A surface that mixes greasy, aromatic and charged side chains poses a chemical problem: a binder must cover the nonpolar parts while finding partners for the polar groups it buries. Here that surface belongs to a Phage-Barnase-EndoU-ColicinE5/D-RelE like nuclease 3 domain-containing protein from Sulfurimonadaceae, and the binder is a helical minibinder of 80 residues. All structures and binding outcomes below are computed, and none is measured.

Target sequence: MPKQLICDLMKVALSDSRSQDYITFPLHEKCIRRVHAILNLNLTGYQCYIHCNDIRHVYNRHPLDHHYLCYIPDILKNFNRIEKENTTDRRTGKSQLVYKFYKKYNGNVVKLVKVRVHQDKTINLKTLFTIGDEGQ

Starting binder: MSLIAALREKARRGEPPTQETRVRMYDSVRRLRRGGLSDREVEELIRLARAVERDPRHQRDYIAALERAQREVARRRARQ

The two are predicted to dock like this:
Amino acid sequence: MPKQLICDLMKVALSDSRSQDYITFPLHEKCIRRVHAILNLNLTGYQCYIHCNDIRHVYNRHPLDHHYLCYIPDILKNFNRIEKENTTDRRTGKSQLVYKFYKKYNGNVVKLVKVRVHQDKTINLKTLFTIGDEGQ
Amino acid sequence: MSLIAALREKARRGEPPTQETRVRMYDSVRRLRRGGLSDREVEELIRLARAVERDPRHQRDYIAALERAQREVARRRARQ
């Protein structure tokens, strides 16, 4: 069901460049367990949040990867690796914490989903793209 | 089943690509960038995309991505 919700939102985001629609869906129990075990981060009760603007960002910046947006639930559940990263928000100059979910797909192609943890008990999609393609 | 075989089956049945097939289509552009597709395979992918992809935006995006990648491979060879 979350996969189809994201696919449907993609259609809205790409057909109407002004759309401000979003979806949320609960994290799978496996995701919550694994993130807690690896990072000591408690995501119980959190939702994944995806906004049309983030979809358009991925489409525009990472056009070879945007169809993988529908697979975010799979990536969050079945990732091969997760890391946290302190980064600087270019707009505010302030430190922000980003979590990177890596999943390996066909031919050693690694898809990366970056999310931010938000005070509203959501993890918010920041971007999605491929790293380490061609088996590097 | 190869991507070309999968798309030929969709074309034969008159069916559009599923989401799974679309992600494989865009993954094939990366394979092309690695030199992993012949010109004949690229031409077949373009022909099949025109036959099966019903969304004009996705059809144009995919074909343009293949053509751009093909030019990139050609330029790399010319520098060697």

The binder's second helix lies along the target's Leu64, His66, His67, Tyr68 and Tyr71, with Asp65, Lys111 and Asp133 nearby. Every change is made to the binder, starting from the best design so far and judged against it.

Problem: Identify the predicted impact of p.Val23Ile/p.Tyr26Phe on binding strength.

Solution: Predicted strength decreases. In the second helix, the larger Ile23 meets the same target residues as valine: His67, Tyr68 and Tyr71. Phe26, lacking tyrosine's hydroxyl, keeps the target's Leu64 and His67 but loses His66. This step cannot separate the two effects, and the starting design stays.

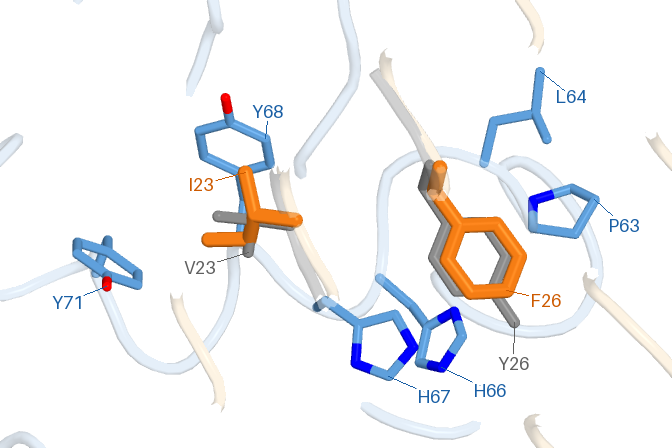
The p.Val23Ile/p.Tyr26Phe changes beside target Leu64, His66, His67, Tyr68 and Tyr71, with old side chains gray, new ones orange and target residues blue. Only one of the repeated predictions is pictured each time, with dashes for its possible hydrogen bonds; some don't hold up in repeat predictions, and the text doesn't count them.

Problem: Tell me plainly whether p.Arg34His helps or harms modelled binding.

Solution: It harms it badly, leaving no reliable placement of the binder. Arg34, farther along the second helix, only grazes the target's Glu134, so the contacts do not explain so large a loss.

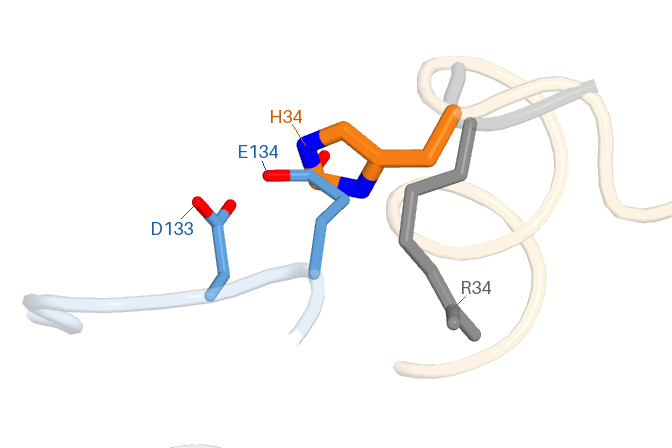
The p.Arg34His change overlaid on the earlier pose, near target Asp133 and Glu134.

Problem: With p.Tyr26Phe alone, is predicted binding tightened or loosened?

Solution: Tightened, by the look of it, and the change is kept. The ring still rests on the target's Leu64 and His67, though no longer on His66. The binder's Arg57 gains a hydrogen bond to the backbone of target Leu14, while its Asp27 loses a salt bridge to Lys111. These trades give no clear cause, but the result points to Ile23 as the liability in the first step.

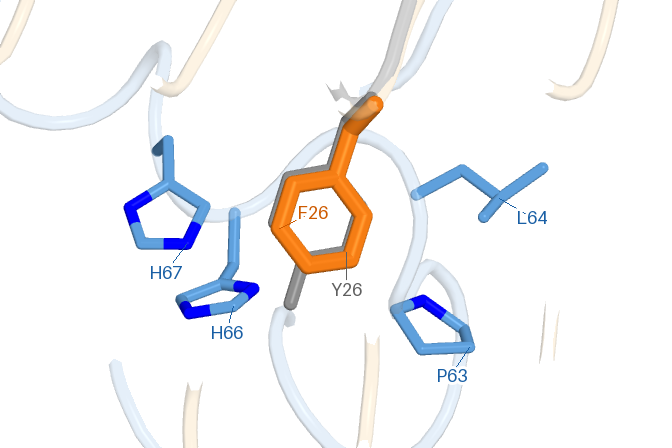
The p.Tyr26Phe change beside target Pro63, Leu64, His66 and His67.

Problem: Would p.Asp27Thr likely compromise the binder's modelled hold?

Solution: Yes, severely, and no dependable pose emerges. Asp27, in the second helix, lies against the target's Tyr68 and hydrogen-bonds to it and to Asn108. Threonine is neutral and branches close to the backbone, so it probably cannot replace that carboxylate.

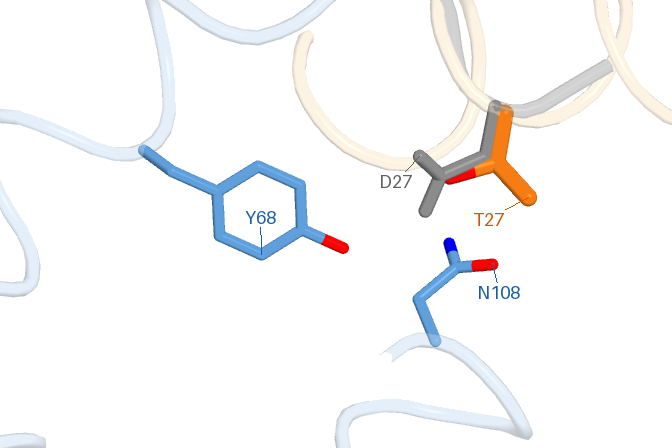
The p.Asp27Thr change overlaid on the earlier pose, near target Tyr68 and Asn108.

Problem: Identify the expected impact of p.Glu53Asp on binding strength.

Solution: Expected strength decreases, so the change is dropped. Neither acid at this third-helix position touches the target consistently. The binder's His58 even gains a hydrogen bond to target His67, leaving the decline unexplained.

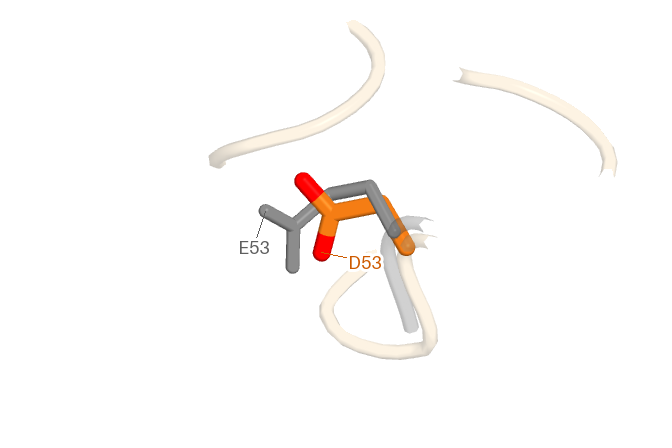
The p.Glu53Asp change, with no target residue close enough to be drawn.

Problem: Does p.Asp27Glu/p.Glu53Asp help or harm predicted binding?

Solution: It helps, and both changes carry forward. Glu27, one carbon longer, gives up hydrogen bonds to the target's Tyr68 and Asn108 but stays against Tyr68 and forms a salt bridge with Lys111, despite the like charge of Asp65 nearby. Asp53 now hydrogen-bonds to target His67.

The pose also shifts. The binder's Phe26 reaches His66, Arg30 bonds to the Leu64 backbone, and Ile46 meets Pro63, while its Arg57 and His58 let go of Leu14 and His67. Since Asp53 alone does worse, Glu27 appears to make the difference, perhaps by favoring a pose in which the shorter acid finds a partner.

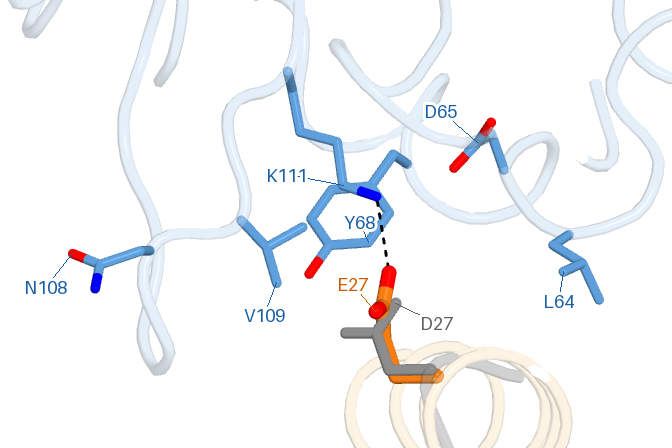
The p.Asp27Glu change beside target Asp65, Tyr68, Asn108 and Lys111.

Problem: With p.Val23Leu, is modelled binding tightened or loosened?

Solution: Greatly loosened, it seems. Leu23 keeps the target's Tyr68 and Tyr71 but loses His67. The binder's Gln19 also loses its bond to the His67 backbone and its contact with Cys70, although Glu27 gains a bond to Tyr68. As with isoleucine, the extra bulk may fit poorly among these rings.

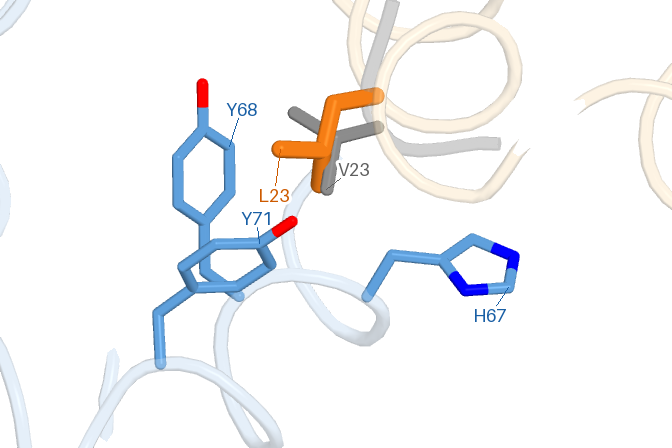
The p.Val23Leu change beside target His67, Tyr68 and Tyr71.

Problem: Would p.Gln19Asn likely compromise the predicted hold?

Solution: Yes, heavily, and the binder's position becomes uncertain. Gln19, early in the second helix, lies against the target's Cys7, Cys70 and Tyr71 and hydrogen-bonds to both the backbone and side chain of His67. Asparagine offers the same amide on a shorter stalk, probably too short to reach.

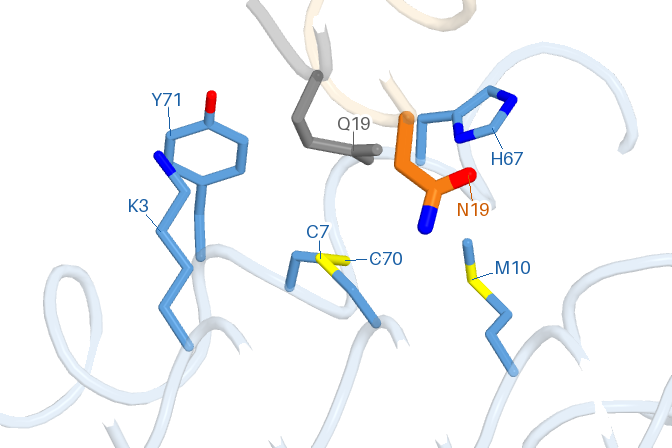
The p.Gln19Asn change overlaid on the earlier pose, near target Cys7, His67, Cys70 and Tyr71.

Problem: Identify the computed impact of p.Arg33Tyr/p.Asp53Asn on binding strength.

Solution: Computed strength falls sharply, with no trustworthy pose. Arg33, in the second helix, forms a salt bridge with the target's Asp133, and Asp53 bonds to His67. Both replacements remove a charge from an interacting side chain, so either or both could be responsible.

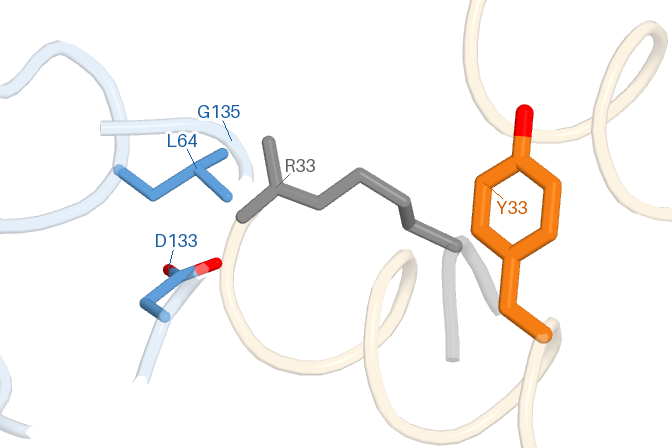
The p.Arg33Tyr change overlaid on the earlier pose, near target Leu64, Asp133 and Gly135.

Problem: Tell me plainly whether p.Arg22Leu/p.Glu27Asp helps or harms expected binding.

Solution: It harms it. Leu22, in the second helix, rests on the target's His67 just as arginine does. Asp27 recovers the hydrogen bonds to Tyr68 and Asn108 but gives up the Lys111 salt bridge and the packing against Tyr68. That fits a preference for the longer acid in this pose, though Leu22 may share the blame.

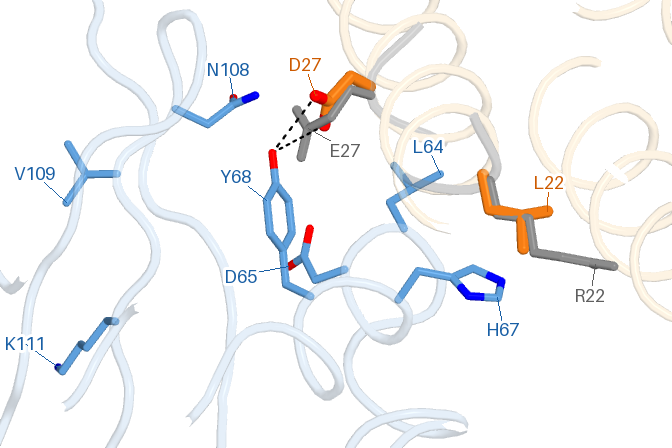
The p.Arg22Leu/p.Glu27Asp changes beside target His67, Tyr68, Asn108 and Lys111.

Problem: With p.Val23Lys/p.Arg34Lys, is predicted binding tightened or loosened?

Solution: Much loosened, apparently, and no convincing complex forms. Lysine puts a long, charged chain where Val23 nestles among the target's His67, Tyr68 and Tyr71. Arg34 merely brushes Val109, Thr130 and Asp133, but its earlier sensitivity means Lys34 cannot be cleared.

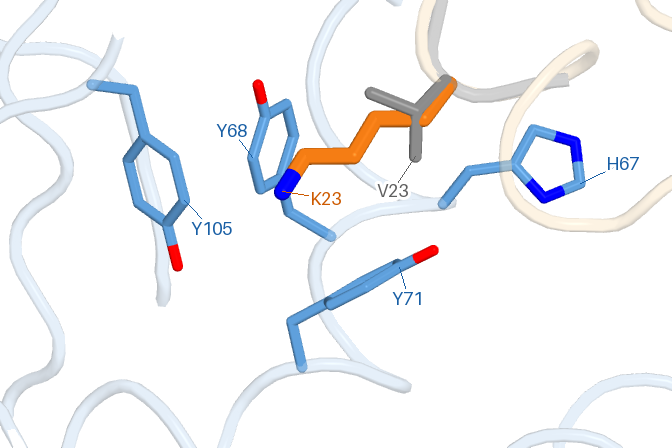
The p.Val23Lys change overlaid on the earlier pose, near target His67, Tyr68 and Tyr71.

Problem: Would p.Gln19Arg likely compromise the computed hold?

Solution: Yes, drastically, leaving no credible pose. Arginine is longer and charged, and its side chain cannot accept hydrogen bonds as glutamine's does. Taken with the asparagine result, this suggests that the site between the target's His67, Cys7 and Cys70 needs both glutamine's reach and its amide.

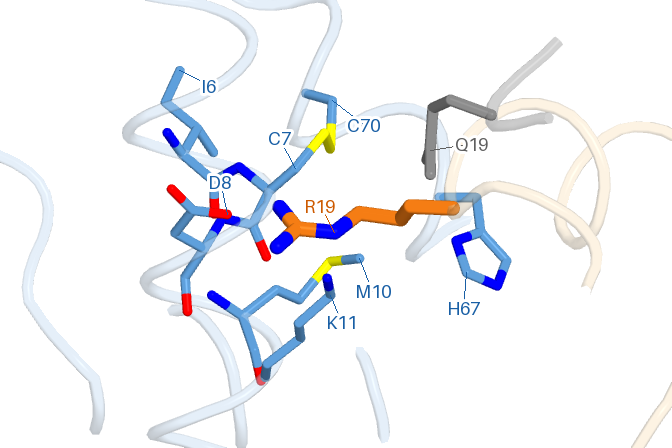
The p.Gln19Arg change overlaid on the earlier pose, near target Cys7, Lys11, His67 and Cys70.

Problem: Identify the predicted impact of p.Phe26Tyr on binding strength.

Solution: Predicted strength increases, and this becomes the best design so far. Both rings touch the target's Leu64, His66 and His67, and the restored hydroxyl shows no hydrogen bond to the target. The only new contact is between the binder's Gln19 and target Lys3. Phenylalanine wins before the pose shifts and tyrosine afterward, so the preference seems to depend on context.

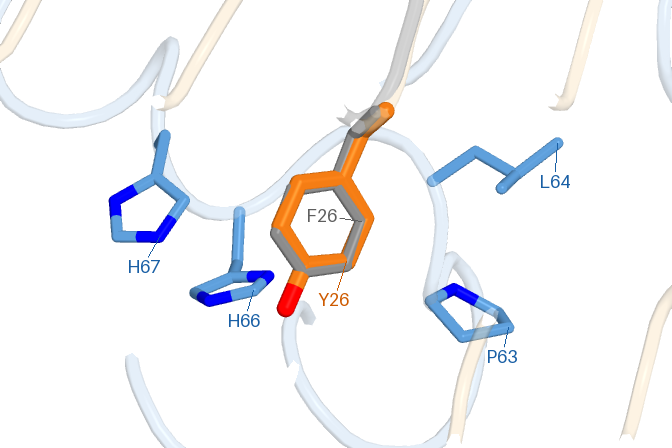
The p.Phe26Tyr change beside target Pro63, Leu64, His66 and His67.

Problem: Does p.Glu27Ile help or harm modelled binding?

Solution: It harms it greatly, and the binder finds no settled position. Isoleucine would remove the repulsion from the target's Asp65, but it cannot pair with Lys111. Like threonine, it suggests that a neutral, branched side chain is a poor substitute for an acid here.

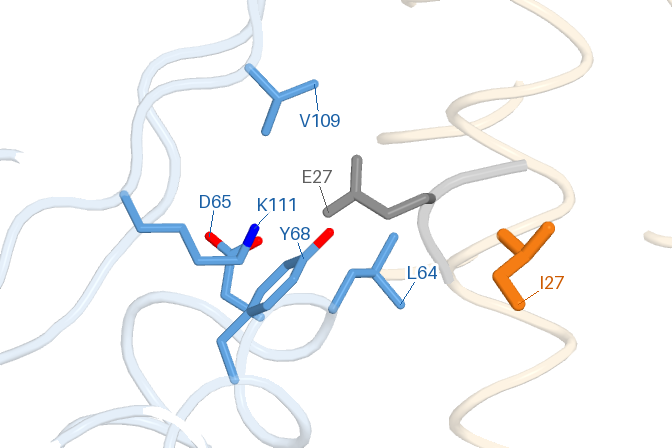
The p.Glu27Ile change beside target Asp65, Tyr68 and Lys111.

Problem: With p.Tyr26Gln, is expected binding tightened or loosened?

Solution: Loosened, and seemingly by a lot. Gln26 hydrogen-bonds to the target's His66 and to the backbones of Pro63 and His67, and touches Leu64, Asp65 and His67. Yet the binder's Gln19, Arg30 and Asp53 lose their packing against Lys3, Leu64 and His67, respectively. A broad ring probably supports this interface better than extra hydrogen bonds, which must first displace water.

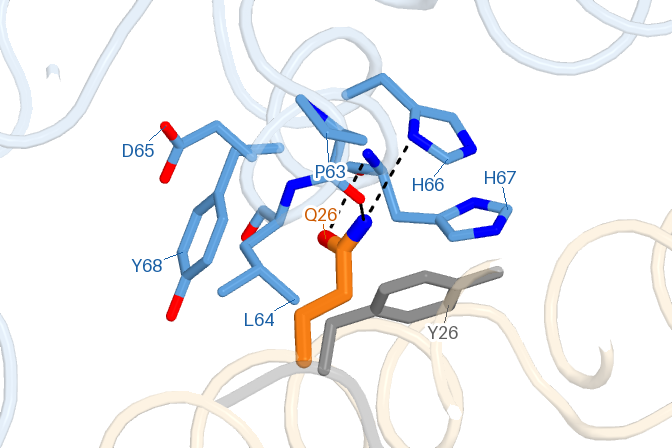
The p.Tyr26Gln change beside target Pro63, Leu64, Asp65, His66 and His67.

Problem: Would p.Val23Ala/p.Arg33Gln likely compromise the predicted hold?

Solution: Yes, seriously, with no reliable docking. Alanine may leave a gap where valine meets the target's His67, Tyr68 and Tyr71. Arg33 now only skims Leu64, which makes Ala23 the likelier cause, though neither change is tested alone.

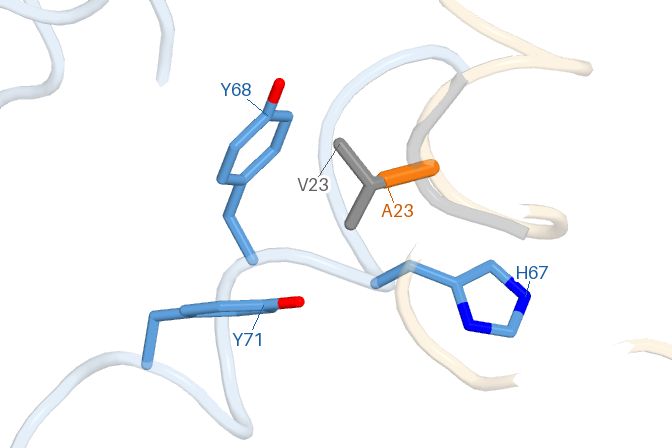
The p.Val23Ala change overlaid on the earlier pose, near target His67, Tyr68 and Tyr71.

Problem: Identify the modelled impact of p.Arg30Asn on binding strength.

Solution: Modelled strength drops steeply. Arg30, in the second helix, forms salt bridges with the target's Asp65 and Asp133, despite nearby Lys111. It also packs against and hydrogen-bonds to Thr130 and Leu64, the latter through the backbone. Asn30 keeps only the Leu64 packing, and the binder's Gln19 and Asp53 lose packing too. A short, neutral amide apparently cannot span this acidic patch.

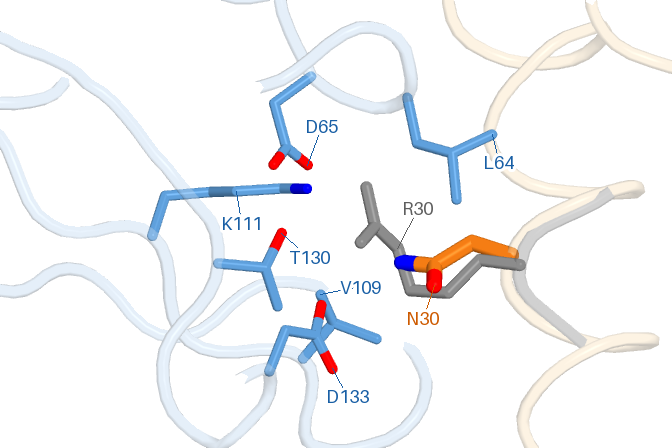
The p.Arg30Asn change beside target Leu64, Asp65, Thr130 and Asp133.

The best design overall carries p.Asp27Glu/p.Glu53Asp, with Tyr26 restored. It is predicted to bind far better than the starting design, through a confidently modelled interface.

Final binder: MSLIAALREKARRGEPPTQETRVRMYESVRRLRRGGLSDREVEELIRLARAVDRDPRHQRDYIAALERAQREVARRRARQ

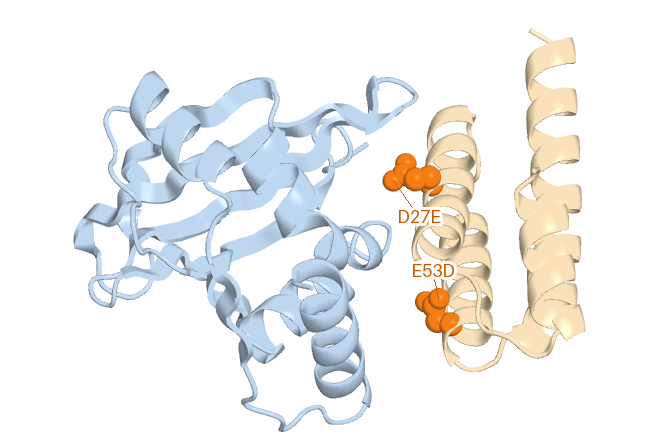
The final complex, with the target pale blue, the binder pale orange and side chains that differ from the start shown as orange spheres.

The predictions favor a binder whose second helix carries most of the interface. They favor glutamine at 19 to bond with the target's His67, compact valine at 23 among His67, Tyr68 and Tyr71, and an aromatic ring at 26 over Leu64 and the histidines, with tyrosine preferred in the final pose. Glutamate at 27 pairs with the target's Lys111, and arginine at 30 bridges Asp65 and Asp133. From the third helix, aspartate at 53 bonds to His67, but is favored only alongside Glu27.

The predictions disfavor shortening or charging position 19, enlarging position 23, trading the ring at 26 for an amide, and neutralizing 27 or 30. Shrinking or charging 23 also looks risky, on evidence from paired changes only. Arg33 and Arg34 are safest left in place, since every variant that replaces either fares far worse, however light their contacts appear.